Student: The target is endoribonuclease YbeY from the Patescibacteria group.

Target sequence: MINVLNSTKIKNPIANKKLQEIKDAILGKRYELSVVLVDNKTSKKLNIENRKKDKPANVLSFPLDEKAGEIFLDLETKKESEEFEMSYKKYLTFLFIHGCLHLKGYDHGAEMEKLEDKFIKKFFN

Starting minibinder sequence: MNAAEYGAIIDELIERASKSGVPPVLKLILELARETVDRVRTADELAEFASFADGFLPMYRRLIEAN

Computed backbone of the complex, before any changes:
Amino acid sequence: MINVLNSTKIKNPIANKKLQEIKDAILGKRYELSVVLVDNKTSKKLNIENRKKDKPANVLSFPLDEKAGEIFLDLETKKESEEFEMSYKKYLTFLFIHGCLHLKGYDHGAEMEKLEDKFIKKFFN
Amino acid sequence: MNAAEYGAIIDELIERASKSGVPPVLKLILELARETVDRVRTADELAEFASFADGFLPMYRRLIEAN
């Protein structure tokens, strides 16, 4: 199950059905995921409180229990998408995949990058 | 259910979350939902909020009770 809250006035370019498909592929159908779409102000607050970093976070993941978690996704990432030479929609999809892989237990590295490439190709092409 | 009824449920859950000692991030999503429902003006916006809330609120009540 996926529950999506857009707490901003910015339209989410990714359909909830697509987010559900990605979540099911990475975390499984029985995993309960809450996705909160946020602005830079909220993601910065979360980053200060949880990582002591005084800047917006692109995506933050918080496990709640073994089969439940939360992802906070910052919708104000157009500048970052340009730096990675991705469309805005593709970059947000990449960030969501990244957040799901963290909840699955992966850390940054070659294996995670390989899985990110796999899932972006599956759900964006 | 209308926006005021969702607001009342969220207010109750915020109260319970404050008493149960749950991590602050769990309370934040309720606070964001509370602010969001206050901005609902149209039937389409209410339906979108309800799609989130009808799954989220029972799940969060369960998680608060488990803590």

Tutor: All structures and binding outcomes here are computer predictions, not measurements.

Student: What happens on changing the binder's leucine 32 to alanine?

Tutor: Leu32, on helix 2, rests against the target's Ser7 and Thr42. The change is predicted to be very damaging. The binder can no longer be placed reliably, which suggests that a methyl group is too small to support this part of the interface.

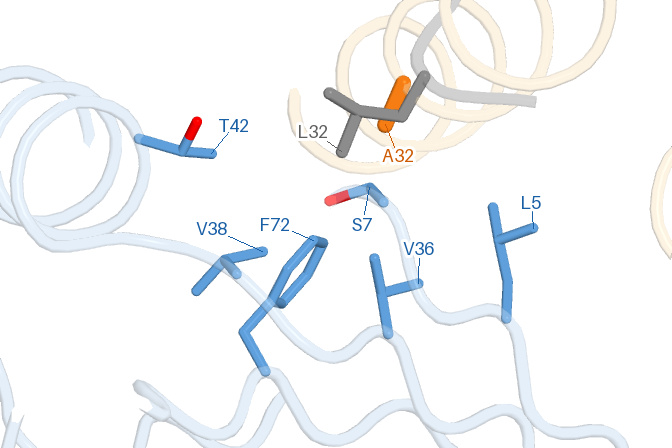
Leucine 32 to alanine, with the old side chain gray, the new one orange, and target residues including Ser7 and Thr42 blue. Each close-up shows one of several predicted models, with close polar atoms joined by dashes; some don't hold up in repeat predictions, and the text doesn't count them.

Student: What about leucine 32 to lysine, together with arginine 62 to glutamine?

Tutor: Besides the same leucine, this replaces a helix 3 arginine that forms a salt bridge with target Glu32. The pair is predicted to weaken binding greatly, and again no reliable arrangement emerges. Burying a charge, losing the salt bridge, or both could be responsible.

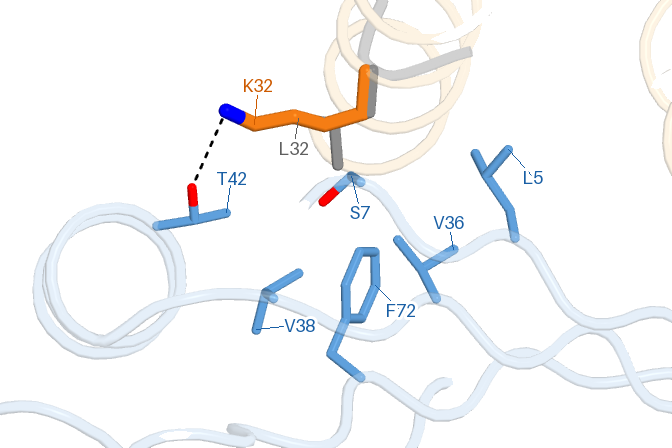
Leucine 32 to lysine, beside target Ser7, Val38 and Thr42.

Student: And phenylalanine 52 to tyrosine?

Tutor: Phe52, on helix 3, lies across Asn3, Val4 and Leu5 of a target strand. Tyrosine is predicted to be harmful. It touches the same residues, so the contacts don't explain the result; perhaps its hydroxyl sheds water without finding a partner.

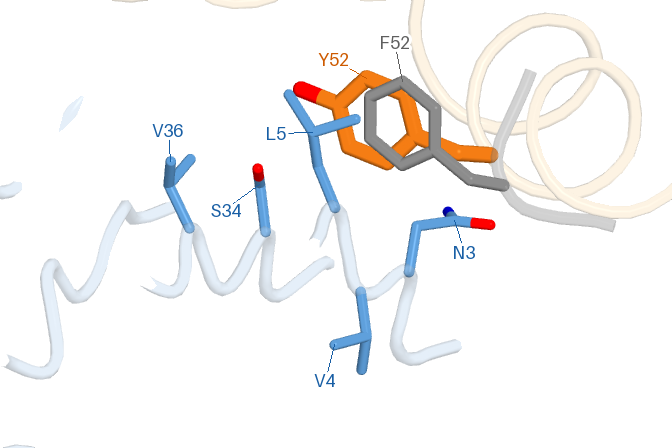
Phenylalanine 52 to tyrosine, with target Asn3, Val4 and Leu5.

Student: How does leucine 32 to histidine fare?

Tutor: In the leucine's place against target Ser7 and Thr42, histidine is predicted to be tolerated, with no real gain, so the start remains the baseline. It keeps both contacts and hydrogen bonds to Ser7. Binder Glu35 gains a salt bridge to target Lys45, while some packing on target Val36, Leu46 and Phe72 disappears. A bulky, largely neutral ring probably fills space that alanine cannot.

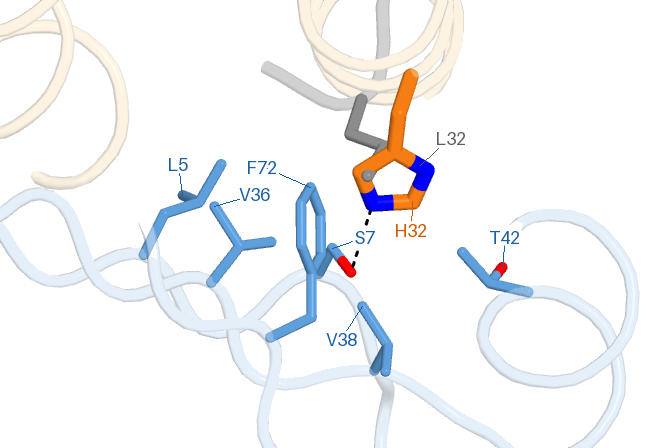
Leucine 32 to histidine, near target Ser7 and Thr42.

Student: Suppose we change valine 25 to leucine and glycine 55 to methionine.

Tutor: Val25, on helix 2, sits against target Phe62 and Phe72, while Gly55, on helix 3, only grazes target Met1 and Asn3. This variant is predicted to weaken binding. The binder shifts: its Leu25 keeps only Phe62, its Met55 reaches target Glu32, and its Phe52 leaves target Asn3 and Val4. Either larger side chain might disturb the fit.

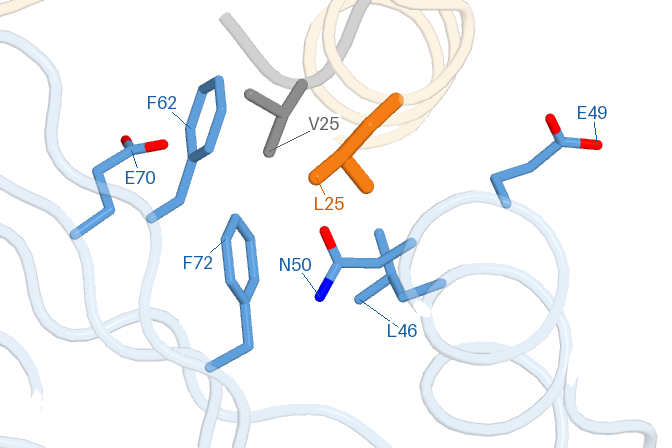
Valine 25 to leucine, with target Phe62, Glu70 and Phe72.

Student: What about threonine 36 to glutamine with phenylalanine 52 to tyrosine?

Tutor: Thr36, on helix 2, touches target Leu5, part of the strand beneath the binder's Phe52. Together the changes are predicted to be damaging. Gln36 meets target Leu5 and Ser7, and Tyr52 now lies on target Leu5 and Val36, hydrogen bonding to Glu70. Binder Phe49 loses Leu5, so the new bond may not repay the lost strand packing.

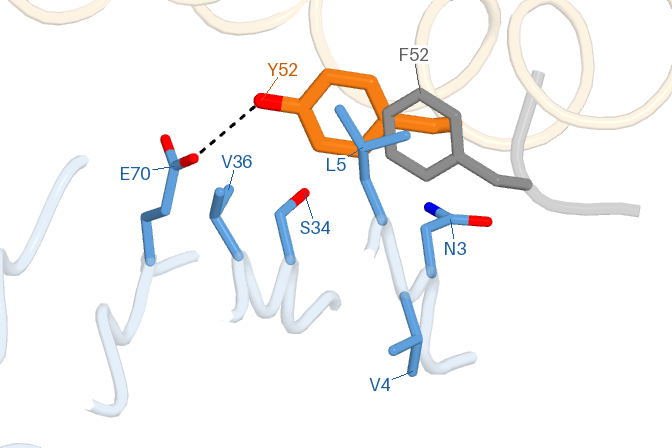
Phenylalanine 52 to tyrosine, among target Leu5, Val36 and Glu70.

Student: And phenylalanine 56 to histidine?

Tutor: Phe56, on helix 3, has only marginal contact with target Asn3 and Ser34. The change is predicted to be harmful, although histidine hydrogen bonds to Asn3 and to the backbone of target Leu33 and Ser34. Those bonds may not cover the cost of taking polar groups out of water.

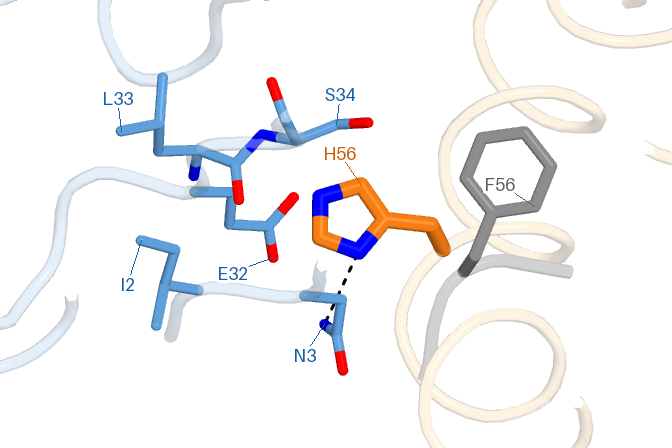
Phenylalanine 56 to histidine, beside target Asn3, Leu33 and Ser34.

Student: What does valine 25 to leucine do alone?

Tutor: Enlarging the valine that meets target Phe62 and Phe72 is predicted to weaken binding. Leucine still touches both rings, so no lost contact accounts for this. Its longer shape may simply suit the site less well.

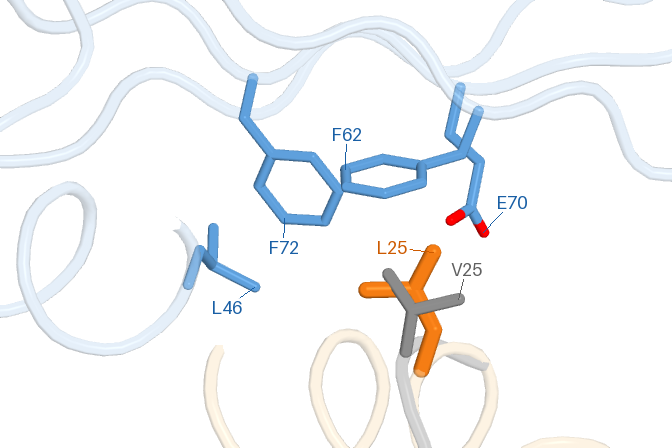
Valine 25 to leucine, against target Phe62 and Phe72.

Student: And threonine 36 to glutamine by itself?

Tutor: Replacing this threonine, which leans on target Leu5, is predicted to be harmful. Glutamine retains that contact, but binder Arg39 loses its hydrogen bond to the backbone of target Ser7. The longer side chain plausibly disturbs this neighbour one helical turn away.

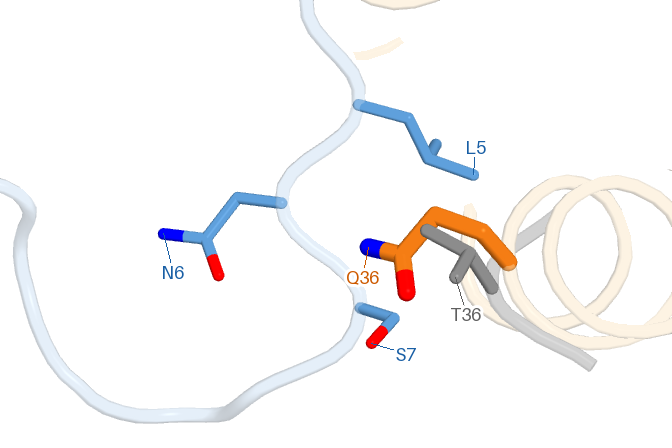
Threonine 36 to glutamine, with target Leu5, Asn6 and Ser7.

Student: How about glycine 55 to methionine alone?

Tutor: The glycine hardly reaches target Met1 and Asn3. Methionine is predicted to be damaging. It meets target Glu32 and the binder shifts again, giving up contacts with target Val4, Val36 and Phe72. There seems to be too little room for a long side chain. The start is still the baseline.

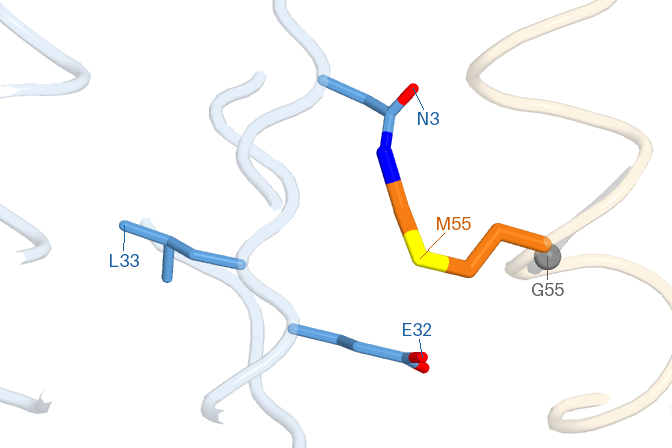
Glycine 55 to methionine near target Asn3, Glu32 and Leu33, with the old binder overlaid on the new pose.

Student: What comes of changing valine 25 to threonine?

Tutor: This is the valine against target Phe62 and Phe72, and the change is predicted to strengthen binding greatly. Threonine keeps both contacts and adds a hydrogen bond to target Glu70. It has nearly valine's shape, with a hydroxyl replacing a methyl, so it probably satisfies the carboxylate without spoiling the fit. Binder Leu28 also gains target Phe72, and binder Met59 gains target Met1. This variant becomes the baseline.

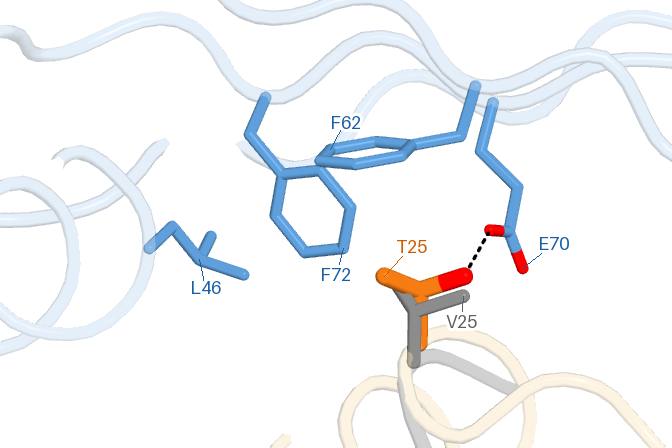
Valine 25 to threonine, with target Phe62, Glu70 and Phe72.

Student: On that baseline, what about isoleucine 29 to threonine plus phenylalanine 56 to alanine?

Tutor: Here Ile29, on helix 2, contacts target Val36, Glu70 and Phe72, while Phe56 touches target Asn3 and makes a backbone hydrogen bond with it. The pair is predicted to be advantageous. Thr29 keeps Val36 and hydrogen bonds to Glu70, Ala56 still touches Asn3, and binder Pro23 and Leu63 settle on target Leu64. Another hydroxyl for Glu70 may help, as may less bulk at position 56, but neither change is tested alone. Both join Thr25 in the baseline.

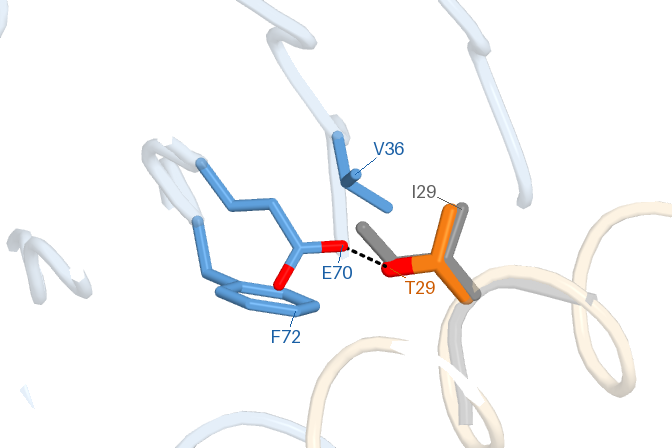
Isoleucine 29 to threonine, beside target Val36, Glu70 and Phe72.

Student: What does leucine 32 to aspartate do?

Tutor: In this baseline the leucine rests on target Ser7. Aspartate is predicted to weaken binding, though that contact survives. A short, charged side chain is probably a poor match for the nonpolar target residues nearby, consistent with a preference for uncharged bulk here.

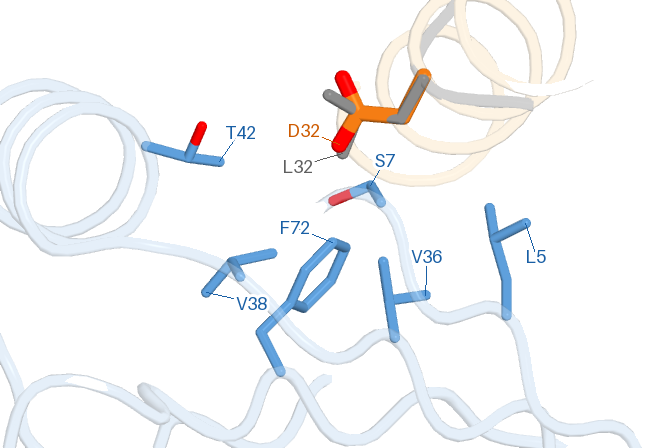
Leucine 32 to aspartate, among target Leu5, Ser7, Val36 and Val38.

Student: And glutamate 48 to tyrosine?

Tutor: Glu48, on helix 3, just brushes target Asn6. Tyrosine is predicted to be harmless but no improvement, and is not kept. It only skims target Val4, Asn6 and Asn16, suggesting that this position is too peripheral to matter much.

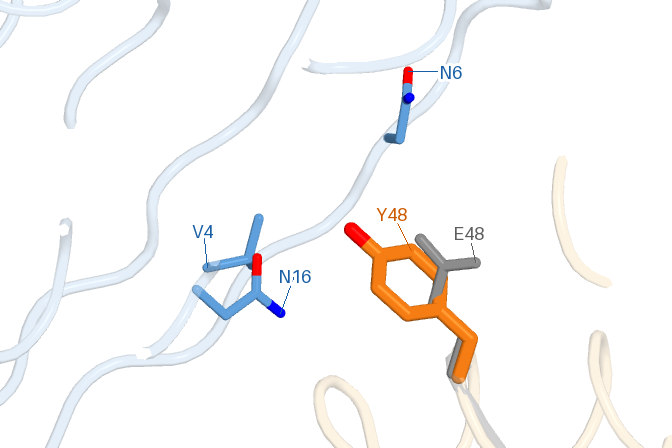
Glutamate 48 to tyrosine, near target Val4, Asn6 and Asn16.

Student: How about alanine 33 to glutamate?

Tutor: Ala33, on helix 2, makes only glancing contact with target Leu5. This change is predicted to be severely damaging. Glutamate presses on Leu5, and binder Tyr60 loses its hydrogen bond and packing with target Glu70. The likely problem is a larger, charged group forced against a nonpolar surface. A residue with little contact does not necessarily have room to grow.

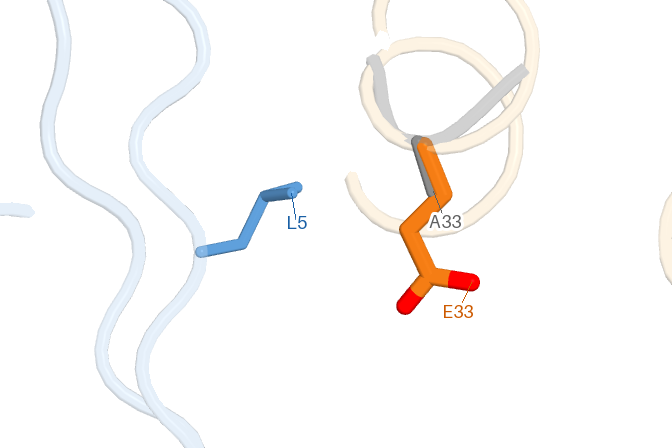
Alanine 33 to glutamate, next to target Leu5.

Student: What if we change proline 23 to tyrosine and alanine 56 to asparagine?

Tutor: Pro23, in a binder loop, touches target Leu64, and Ala56 touches target Asn3. The combination is predicted to be very harmful. Tyr23 hydrogen bonds to the backbone of Leu64, and Asn56 to target Asn3 and Ser34, yet binder Tyr60 again loses hold of target Glu70. Asparagine may carry the same burial cost as histidine at position 56, or the loop may need proline's rigidity; this variant cannot separate the two.

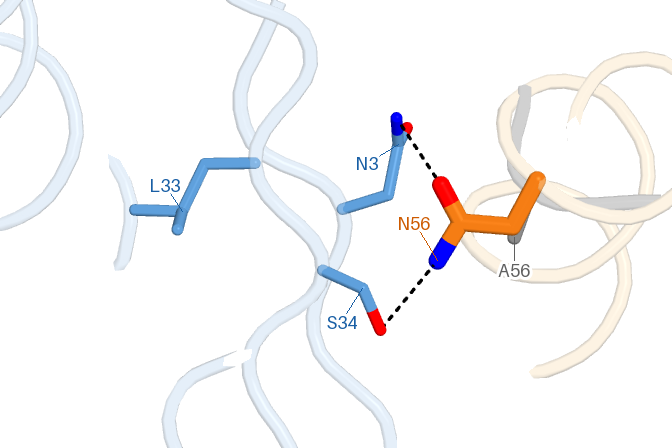
Alanine 56 to asparagine, with target Asn3, Leu33 and Ser34.

Student: And leucine 26 to valine?

Tutor: Leu26, on helix 2, lies at the fringe of target Leu64 and Glu70 in the baseline. Valine is predicted to leave binding about the same. Its contact with both is equally faint, so shortening the side chain presumably sacrifices little. Leucine stays.

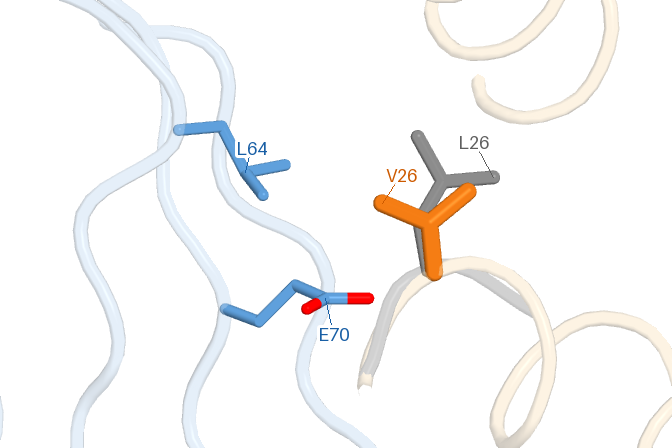
Leucine 26 to valine, near target Leu64 and Glu70.

Student: What about phenylalanine 49 to tyrosine?

Tutor: Phe49, on helix 3, lies against target Leu5. The change is predicted to be tolerated, without enough benefit to be carried forward. The ring still covers Leu5, and the hydroxyl seems easier to accommodate here than at binder position 52.

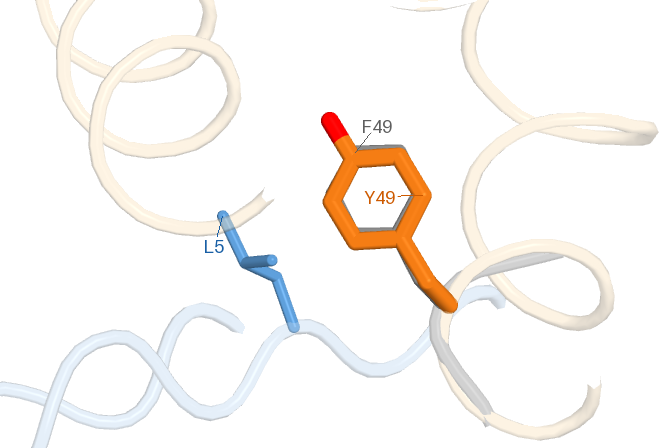
Phenylalanine 49 to tyrosine, against target Leu5.

Student: And leucine 28 to glutamate?

Tutor: Leu28, on helix 2, meets Leu46 in a target helix. Glutamate is predicted to be harmless, though no better. It keeps that contact while approaching the like charge of target Glu49. Binder Leu26 and Leu32 gain contacts with target Leu64 and Thr42, respectively, which may offset any repulsion. The baseline is unchanged.

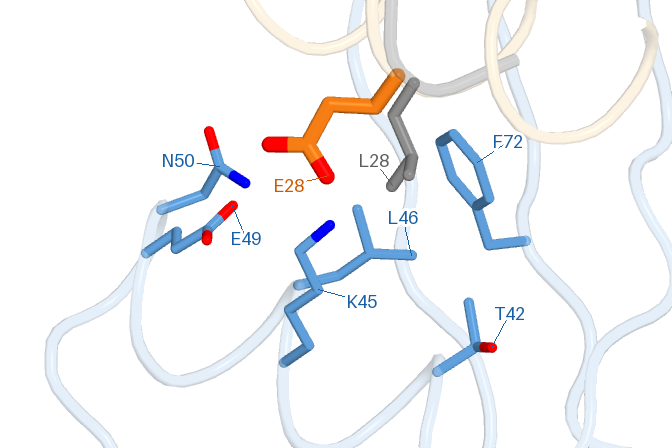
Leucine 28 to glutamate, beside target Lys45, Leu46 and Glu49.

Student: Which design comes out best overall?

Tutor: The one combining valine 25 to threonine, isoleucine 29 to threonine and phenylalanine 56 to alanine. It is predicted to bind far better than the start, with a confidently modelled interface.

Final sequence: MNAAEYGAIIDELIERASKSGVPPTLKLTLELARETVDRVRTADELAEFASFADGALPMYRRLIEAN

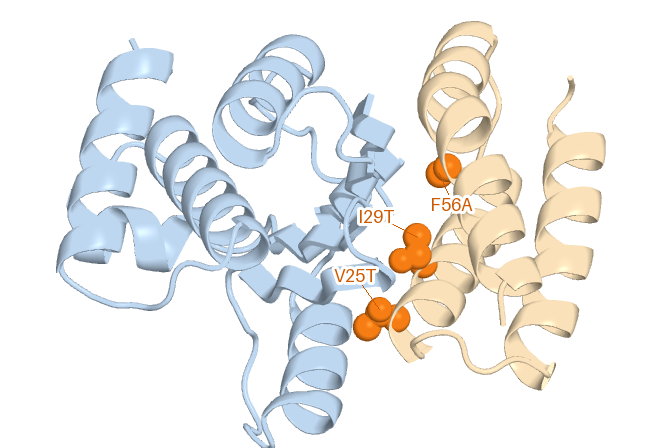
The final complex, with the target pale blue, the binder pale orange, and side chains that differ from the start as orange spheres.

Student: So what does this target want from a binder?

Tutor: The predictions favor nonpolar packing around well-placed hydroxyls. The binder's Thr25, Thr29 and Tyr60 all hydrogen bond to target Glu70 while covering target Phe62, Phe72, Val36 and Leu64. Aromatic rings at binder positions 49 and 52 lie on the strand around target Leu5, with phenylalanine preferred at 52 and threonine over glutamine at nearby 36. Binder position 32 does best with a bulky, uncharged residue such as leucine or histidine. The best design also keeps Arg39 bonded to the backbone of target Ser7 and Arg62 paired with target Glu32, though neither arginine is tested alone.

The predictions also favor small residues at binder positions 33 and 55, and possibly 56, while 26, 28 and 48 allow some variation. They argue against extra length at 25, charge at 32 or 33, and polar side chains at 56, even ones that form new hydrogen bonds.